# Designing a minibinder against a DUF4183 domain

A tyrosine stands out from one β-strand of the target, a DUF4183 domain-containing protein from Bacillales, offering an aromatic ring to pack against and a hydroxyl for hydrogen bonding. A 72-residue minibinder is modelled over this residue and the surrounding strands. All structures and changes in binding described here are computed, not measured.

Target sequence: MENMFSSKKASFIPQPFLSLPKAQCGPKRLFIHPQQVDALTFYTLSDGQKRVYASIDALHGHGTNIILNPDEVSYMNLFINGILQSKQSYDVINGQLVIHTEDVPIKGTPIILQMLSIR

Starting binder: QNYEEFFYIEVPGLYGLLGLAIKIFEDKKDAKKSMEYSTKYYKENGYDPIAELVKTSDGYFVVQIFIYEKKQ

Modelled complex:
Amino acid sequence: MENMFSSKKASFIPQPFLSLPKAQCGPKRLFIHPQQVDALTFYTLSDGQKRVYASIDALHGHGTNIILNPDEVSYMNLFINGILQSKQSYDVINGQLVIHTEDVPIKGTPIILQMLSIR
Amino acid sequence: QNYEEFFYIEVPGLYGLLGLAIKIFEDKKDAKKSMEYSTKYYKENGYDPIAELVKTSDGYFVVQIFIYEKKQ
Repeated sequence: MENMFSSKKASFIPQPFLSLPKAQCGPKRLFIHPQQVDALTFYTLSDGQKRVYASIDALHGHGTNIILNPDEVSYMNLFINGILQSKQSYDVINGQLVIHTEDVPIKGTPIILQMLSIR
Repeated sequence: QNYEEFFYIEVPGLYGLLGLAIKIFEDKKDAKKSMEYSTKYYKENGYDPIAELVKTSDGYFVVQIFIYEKKQ
């Protein structure tokens, strides 16, 4: 079994109470509260040269080997070396992650695409 | 009135990142207020939070808070 990364489960983190005053403005439609958030996470390592990653680049034994397109999810987070990247620094097109950062990540750098779906 | 809960999302365990908490809103102003309150809350409780407001393709406003361990 190859395990080059570990997800660190959060210990108990207290949820803050939300006490925003809300004015319920006119009934436009029934609001269906989100009941869950699904996260699919694609893990790979930089080779120091390429900017385009696909399912074949998936790190074996970690997360998913599938890259969903933006119209299939609610939003995405990209981490390079554990650092969250702006959405302008990458695109996902036809199942491919394309990185537009100024520099190509150094070889061996973890590249992690988190794909979140709100249901 | 408190219909949104924080969802805790598993994160890569790098550079002291402990978790990702997200809360989902229809109203941007409510999201901004929650972001301010939640950021203060985590700071006061011994964390180093970094918050971001995201507009999703589904039309939601998401407050996402990256919860880092506090160093010093």

The tyrosine is the target's Tyr75, initially covered by binder residues Val54, Thr56, Val62 and Gln64. Each design makes two changes to the template, the best binder so far, which at first is the starting sequence.

## 1. Y41V and Q64L

The binder's helical Tyr41 lies against target Pro14, Gln15 and Pro16, while its strand residue Gln64 hydrogen-bonds to target Tyr75 and Asn77. When Y41V and Q64L are introduced, predicted binding declines sharply. No reliable pose emerges. Valine offers less surface than tyrosine and leucine cannot form side-chain hydrogen bonds, so either change could be responsible.

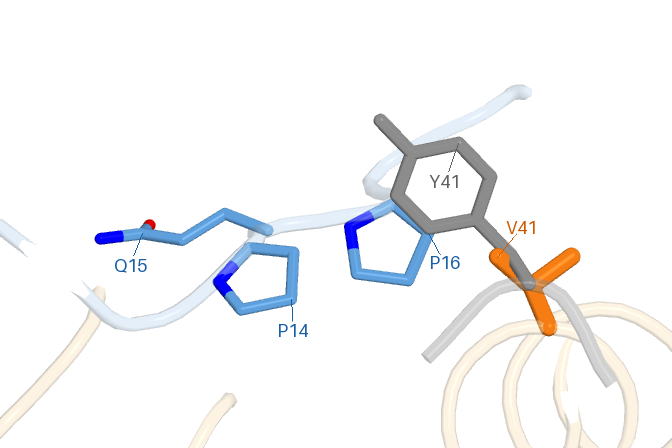
Y41V near target Pro14, Gln15 and Pro16, with the old side chain gray, the new one orange and target residues blue. Only one of the repeated predictions is pictured each time, with dashes for its possible hydrogen bonds; the discussion ignores those that don't recur across predictions.

## 2. E10M and K23R

Binder loop residue Glu10 touches target Ser7, and strand residue Lys23 touches target Leu18. For the E10M/K23R variant, computed affinity holds steady. The pose shifts, Met10 finds no lasting partner and Arg23 only grazes target Pro16, suggesting that the original contacts contribute little.

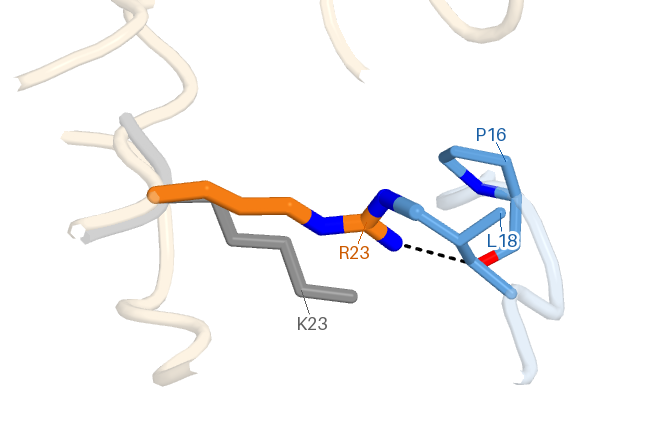
K23R with target Pro16 and Leu18.

## 3. F7Y and L14I

Phe7, on the binder's first strand, covers target Gln35, Gln36 and Val37; loop residue Leu14 meets target Gly82 and Pro110. Relative to the template, F7Y with L14I gives an equivalent predicted binder. Tyr7 retains only Val37, whereas Ile14 reaches target Phe79, Gly82 and Ile112. A loss and a gain may cancel.

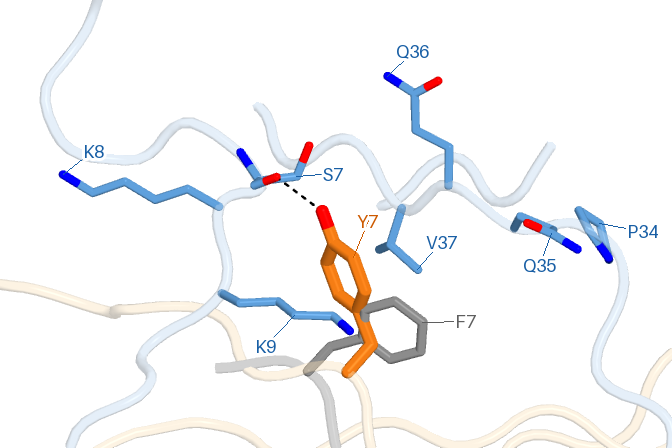
F7Y with target Gln35, Gln36 and Val37.

## 4. E10Y and I67V

Binder Glu10 rests on target Ser7, and Ile67, on the fourth strand, on target Ile13. The E10Y/I67V design is expected to bind far worse. In a shifted pose, Tyr10 meets target His62 and hydrogen-bonds through its backbone to target Tyr43, but Val67 loses contact and binder Ile9 leaves target Val37. The new interactions apparently cannot replace the lost nonpolar packing.

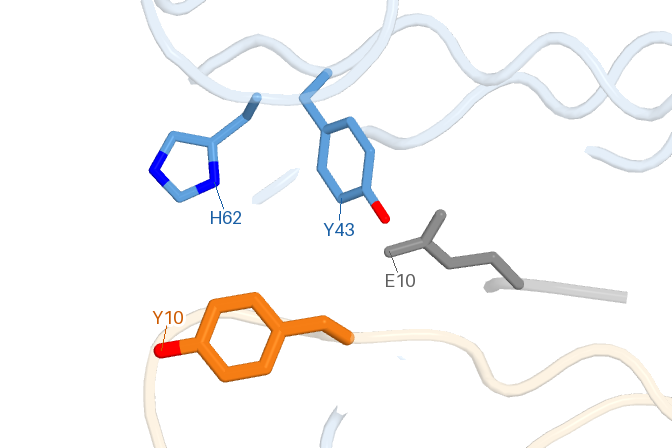
E10Y with target Tyr43 and His62, the old binder laid onto the new pose.

## 5. E26W and D58R

In the binder's loops, Glu26 forms a salt bridge with target Arg29 and touches target Phe31, while Asp58 hydrogen-bonds to target Ser74. Predicted affinity for the E26W/D58R variant goes down. The binder moves, leaving Trp26 unengaged and Arg58 just brushing target Ile118. Losing the polar pairings of both carboxylates is a plausible cause.

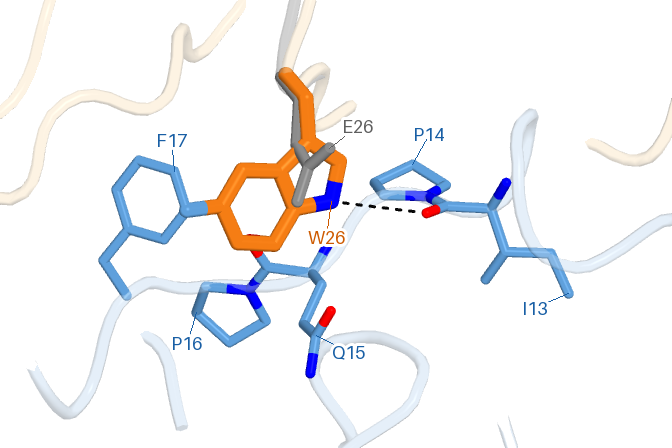
E26W with target residues Ile13 to Phe17, the old binder laid onto the new pose.

## 6. L14I and T56I

Binder Leu14 contacts target Gly82 and Pro110, and Thr56, on the third strand, contacts target Ser74 and Tyr75. In modelled binding, the L14I/T56I variant is improved. Ile14 again reaches target Phe79, Gly82 and Ile112. Ile56 keeps threonine's partners and branched shape but replaces its hydroxyl with hydrocarbon, which probably suits the Tyr75 ring. L14I brought no net gain alongside F7Y, hinting at a role for T56I without isolating it. Both changes enter the template.

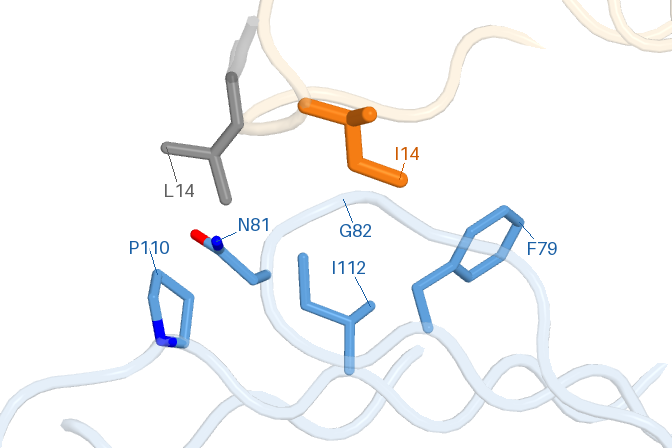
L14I with target Phe79, Gly82, Pro110 and Ile112.

## 7. I24L and K43R

Ile24, on the binder's second strand, sits against target Phe31 and Ile118; its helical Lys43 has no regular partner. When I24L and K43R are introduced, predicted binding holds steady. Leu24 keeps Ile118 and Arg43 remains unengaged, as might be expected of two conservative changes.

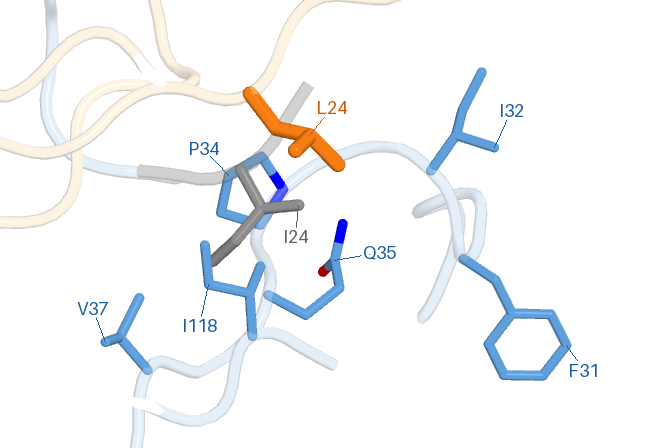
I24L with target Phe31 and Ile118.

## 8. I24L and E26V

Binder Ile24 contacts target Phe31 and Ile118, while Glu26 now only skims Phe31. For the I24L/E26V variant, computed affinity is essentially unchanged. Leu24 meets target Ile32 and Ile118, pairing backbones with the former, and Val26 grazes target Arg29. Position 24 seems to accept either aliphatic isomer, and this template appears not to need the charge at 26.

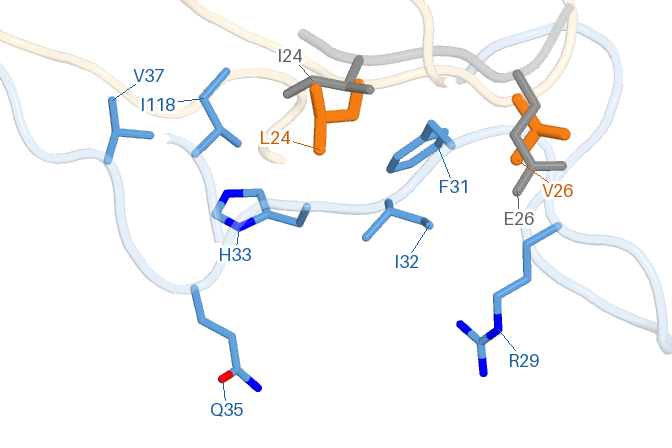
I24L and E26V with target Arg29, Phe31, Ile32 and Ile118.

## 9. F6Y and E52L

Binder loop residue Phe6 touches target Pro16 and makes a backbone hydrogen bond to target Gln15. Glu52, on the third strand, forms a salt bridge with target Lys87. F6Y with E52L makes a much poorer predicted binder. The pose changes, with Tyr6 against target Gln15 and Phe17, and Leu52 against target Leu84. Nonpolar contact may be a poor substitute for the salt bridge, although F6Y could share the blame.

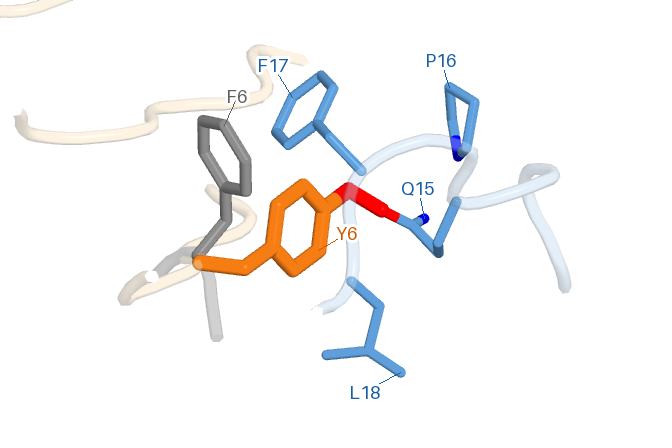
F6Y with target Gln15, Pro16 and Phe17.

## 10. N2P and A21L

Neither Asn2, near the binder's N-terminus, nor Ala21, on its second strand, consistently touches the target. Relative to the template, the N2P/A21L design is predicted to bind better. Pro2 meets target Lys22 and binder Ile56 gains target Ile118, while Leu21 makes no steady contact. Proline may restrain the terminus, or leucine may brace the binder's fold; the contacts do not settle the matter. Both changes are carried forward.

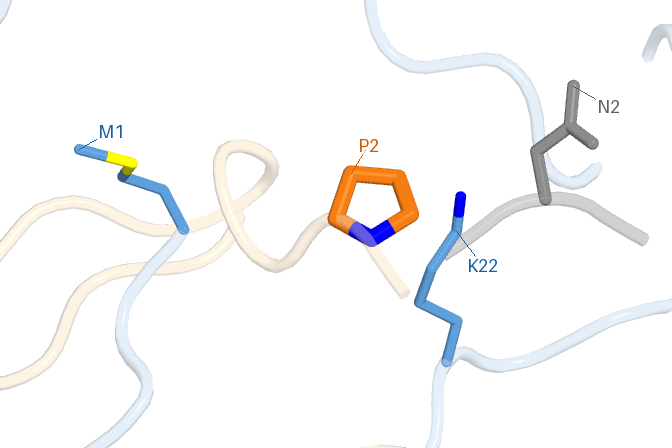
N2P with target Met1 and Lys22, the old binder laid onto the new pose.

## 11. Y3F and I9P

Binder loop residue Tyr3 touches target Ser19, and Ile9, on the first strand, rests on target Val37 and Ala39. Predicted affinity for the Y3F/I9P variant falls steeply. The complex rearranges: Phe3 occupies target Gln35, Gln36 and Val37, and Pro9 moves to target Phe5. Proline lacks a backbone NH and fits strands poorly, making it the likelier cause.

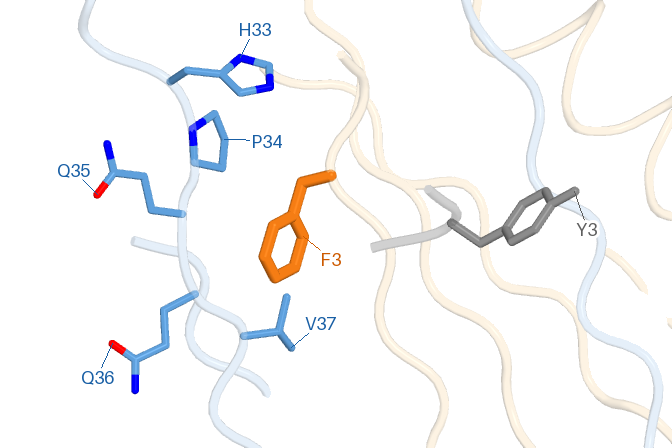
Y3F with target Gln35, Gln36 and Val37, the old binder laid onto the new pose.

## 12. E5D and F7M

Binder loop residue Glu5 grazes target Ile32, while Phe7 covers target Gln35, Gln36 and Val37. In modelled binding, the E5D/F7M variant is unchanged. Despite a shift in pose, Met7 retains Gln35 and Val37, and Asp5 stays peripheral. As with tyrosine, the Val37 contact survives, suggesting that nonpolar bulk matters more here than a ring.

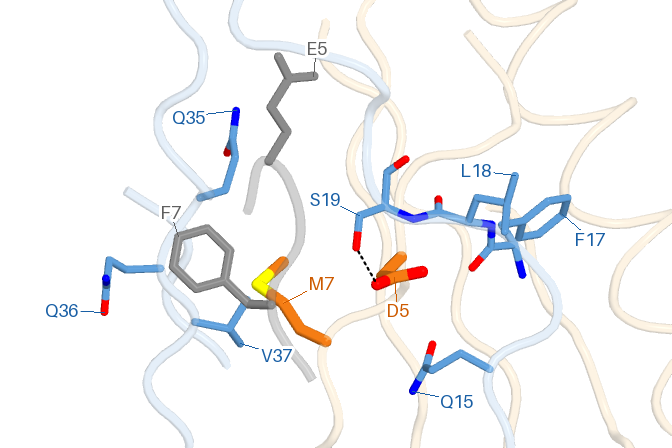
F7M and E5D with target Gln15, Phe17, Leu18, Gln35 and Val37.

## 13. F25L and Y60L

On the binder's strands, Phe25 has no steady target contact and Tyr60 only brushes target Gln35. When F25L and Y60L are introduced, predicted binding declines. The pose shifts, Leu60 meets target Pro34 and Leu25 stays unengaged. These contacts do not explain the loss; the aromatic rings may support the binder's own sheet.

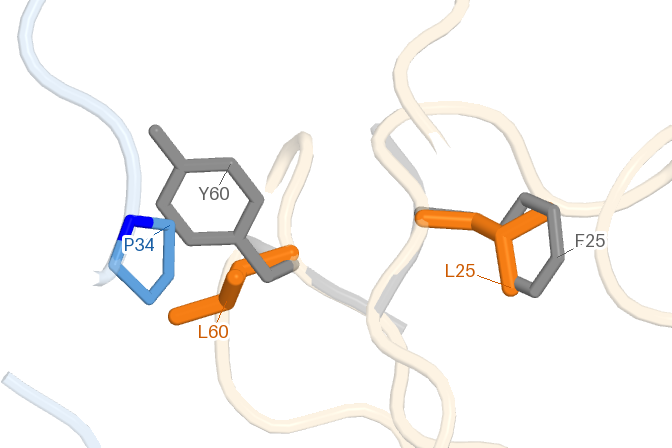
Y60L and F25L with target Pro34, the old binder laid onto the new pose.

## 14. L18D and Q64N

Leu18, on the binder's second strand, touches target Ile13, and Gln64 hydrogen-bonds to target Tyr75 and Asn77. For the L18D/Q64N variant, computed affinity improves. Asp18 makes no lasting contact, and Asn64 bonds only to Tyr75. In the shifted pose, binder Leu17 reaches target Phe79, while binder Glu52 packs against target Leu84 and binder Tyr68 hydrogen-bonds to its backbone. The shorter amide may let this region seat more closely, though L18D could also contribute. This design becomes the template.

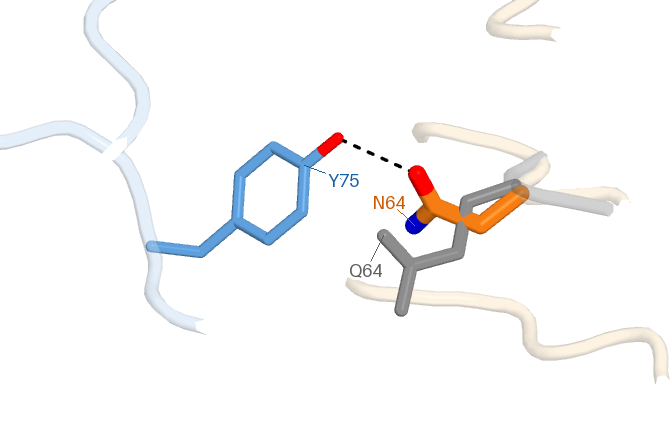
Q64N with target Tyr75, the old binder laid onto the new pose.

## 15. D30N and F66V

The binder's helical Asp30 has no regular partner, whereas Phe66, on the fourth strand, spans target Asn77, Phe79 and Leu84. D30N with F66V makes a far poorer predicted binder. The pose moves and Asn30 touches target Pro21, but Val66 scarcely reaches Phe79 and Leu84. Valine is probably too small to cover this hydrophobic patch.

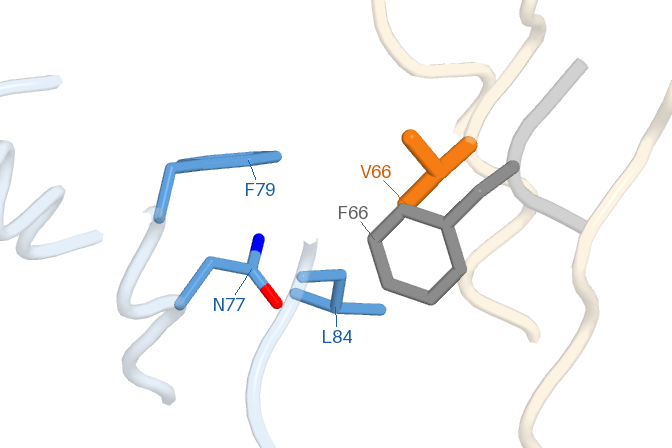
F66V with target Asn77, Phe79 and Leu84.

## 16. G13E and L17V

Within one binder loop, Gly13 grazes target Ile112 and Leu17 rests on target Phe79. The G13E/L17V design is expected to bind much worse. Glu13 gains nothing, Val17 loses Phe79, and the shifted binder forfeits the backbone hydrogen bond from its Pro12 to target Tyr43. The loop may need glycine's flexibility, leucine's reach or both.

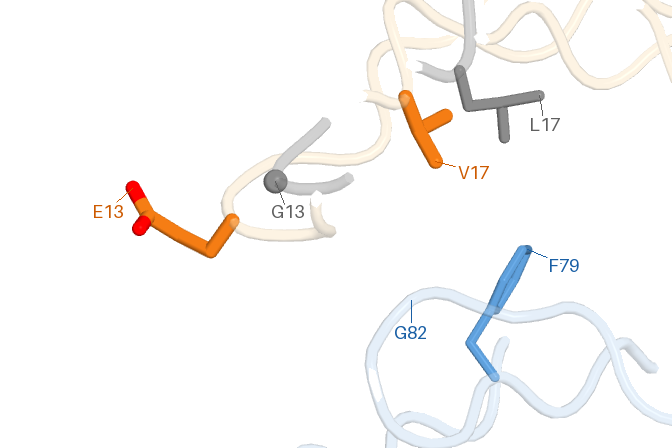
G13E and L17V with target Phe79 and Gly82.

## 17. Q1L and N64Q

The binder's terminal Gln1 makes no steady contact, and Asn64 hydrogen-bonds to target Tyr75. Predicted affinity for the Q1L/N64Q variant goes down. Leu1 remains unengaged. Gln64 recovers its bond to target Asn77, yet the pose shifts, breaking the contacts of binder Leu17 with target Phe79 and binder Tyr68 with target Leu84. This supports the inference that the shorter amide seats its neighbours better, which outweighs an extra hydrogen bond.

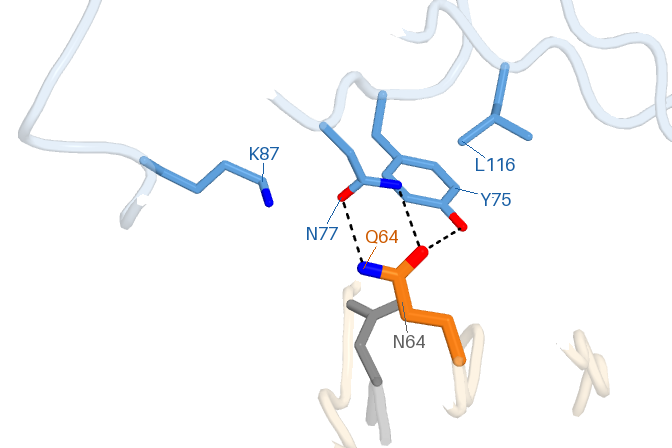
N64Q with target Tyr75 and Asn77.

## 18. Q1N and E5A

Neither Gln1 nor Glu5, both in the binder's N-terminal loop, consistently meets the target. In modelled binding, the Q1N/E5A variant is unchanged. The pose shifts, but neither replacement finds a partner, consistent with both positions lying outside the working interface.

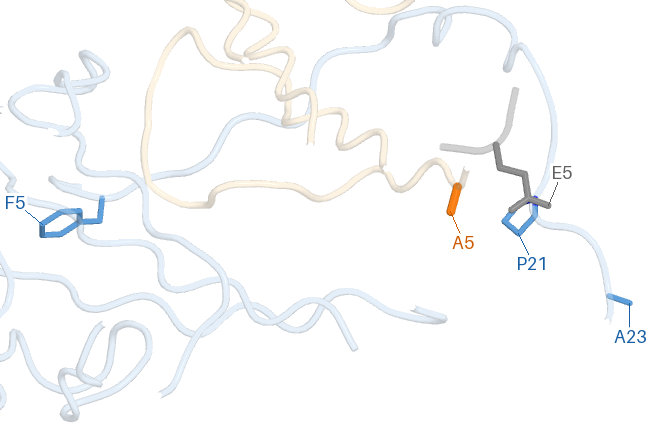
E5A with target Phe5, Pro21 and Ala23.

## 19. L17P and D58E

In the binder's loops, Leu17 contacts target Phe79 and Asp58 just brushes target Ile118. When L17P and D58E are introduced, predicted binding declines sharply. Glu58 is unengaged and Pro17 still touches Phe79, but the pose moves and binder Pro12 again loses its bond to target Tyr43. Proline may distort this loop, although an effect of D58E cannot be excluded.

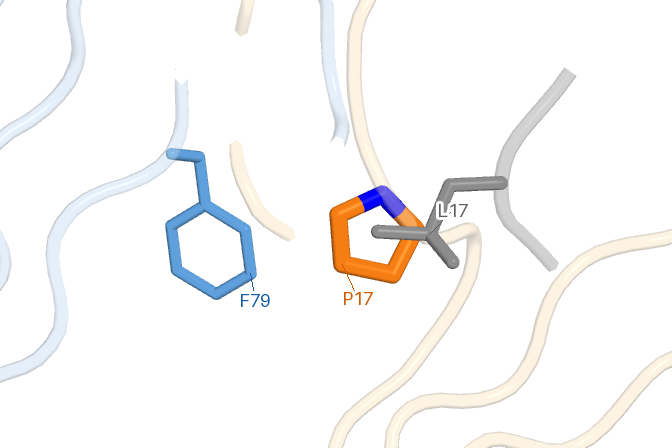
L17P with target Phe79.

## The resulting binder

The best overall is design 14, which carries N2P, L14I, L18D, A21L, T56I and Q64N. Its interface is modelled with confidence, and it is predicted to bind far better than the starting sequence.

Final binder: QPYEEFFYIEVPGIYGLDGLLIKIFEDKKDAKKSMEYSTKYYKENGYDPIAELVKISDGYFVVNIFIYEKKQ

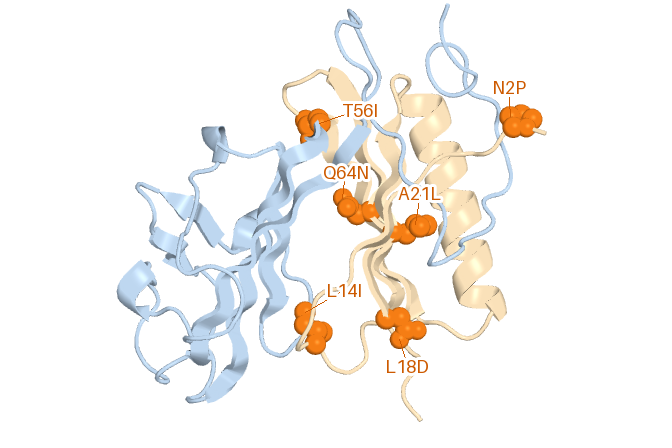
The final complex, with the target pale blue, the binder pale orange and side chains that differ from the start shown as orange spheres.

## What the target asks of a binder

Around target Tyr75, the predictions favor aliphatic side chains at binder positions 54, 56 and 62, with a short amide at 64. Around target Phe79 and Leu84, they favor a large aromatic at 66, isoleucine at 14 and leucine at 17. Binder Glu52 supplies a charge for target Lys87, and binder Tyr68 hydrogen-bonds to the backbone of target Gly82 and Leu84. Target Val37 and Ile118 suit nonpolar residues at binder positions 7, 9 and 24, with some latitude at 7 and 24.

Because changes come in pairs, individual penalties remain inferences. The predictions nevertheless argue against proline at binder positions 9 and 17, replacing Gly13, shrinking residues 17 or 66, removing the charge at 52, and giving up the rings at 25, 41 and 60. They favor continuous packing across the target's strands over additional scattered contacts.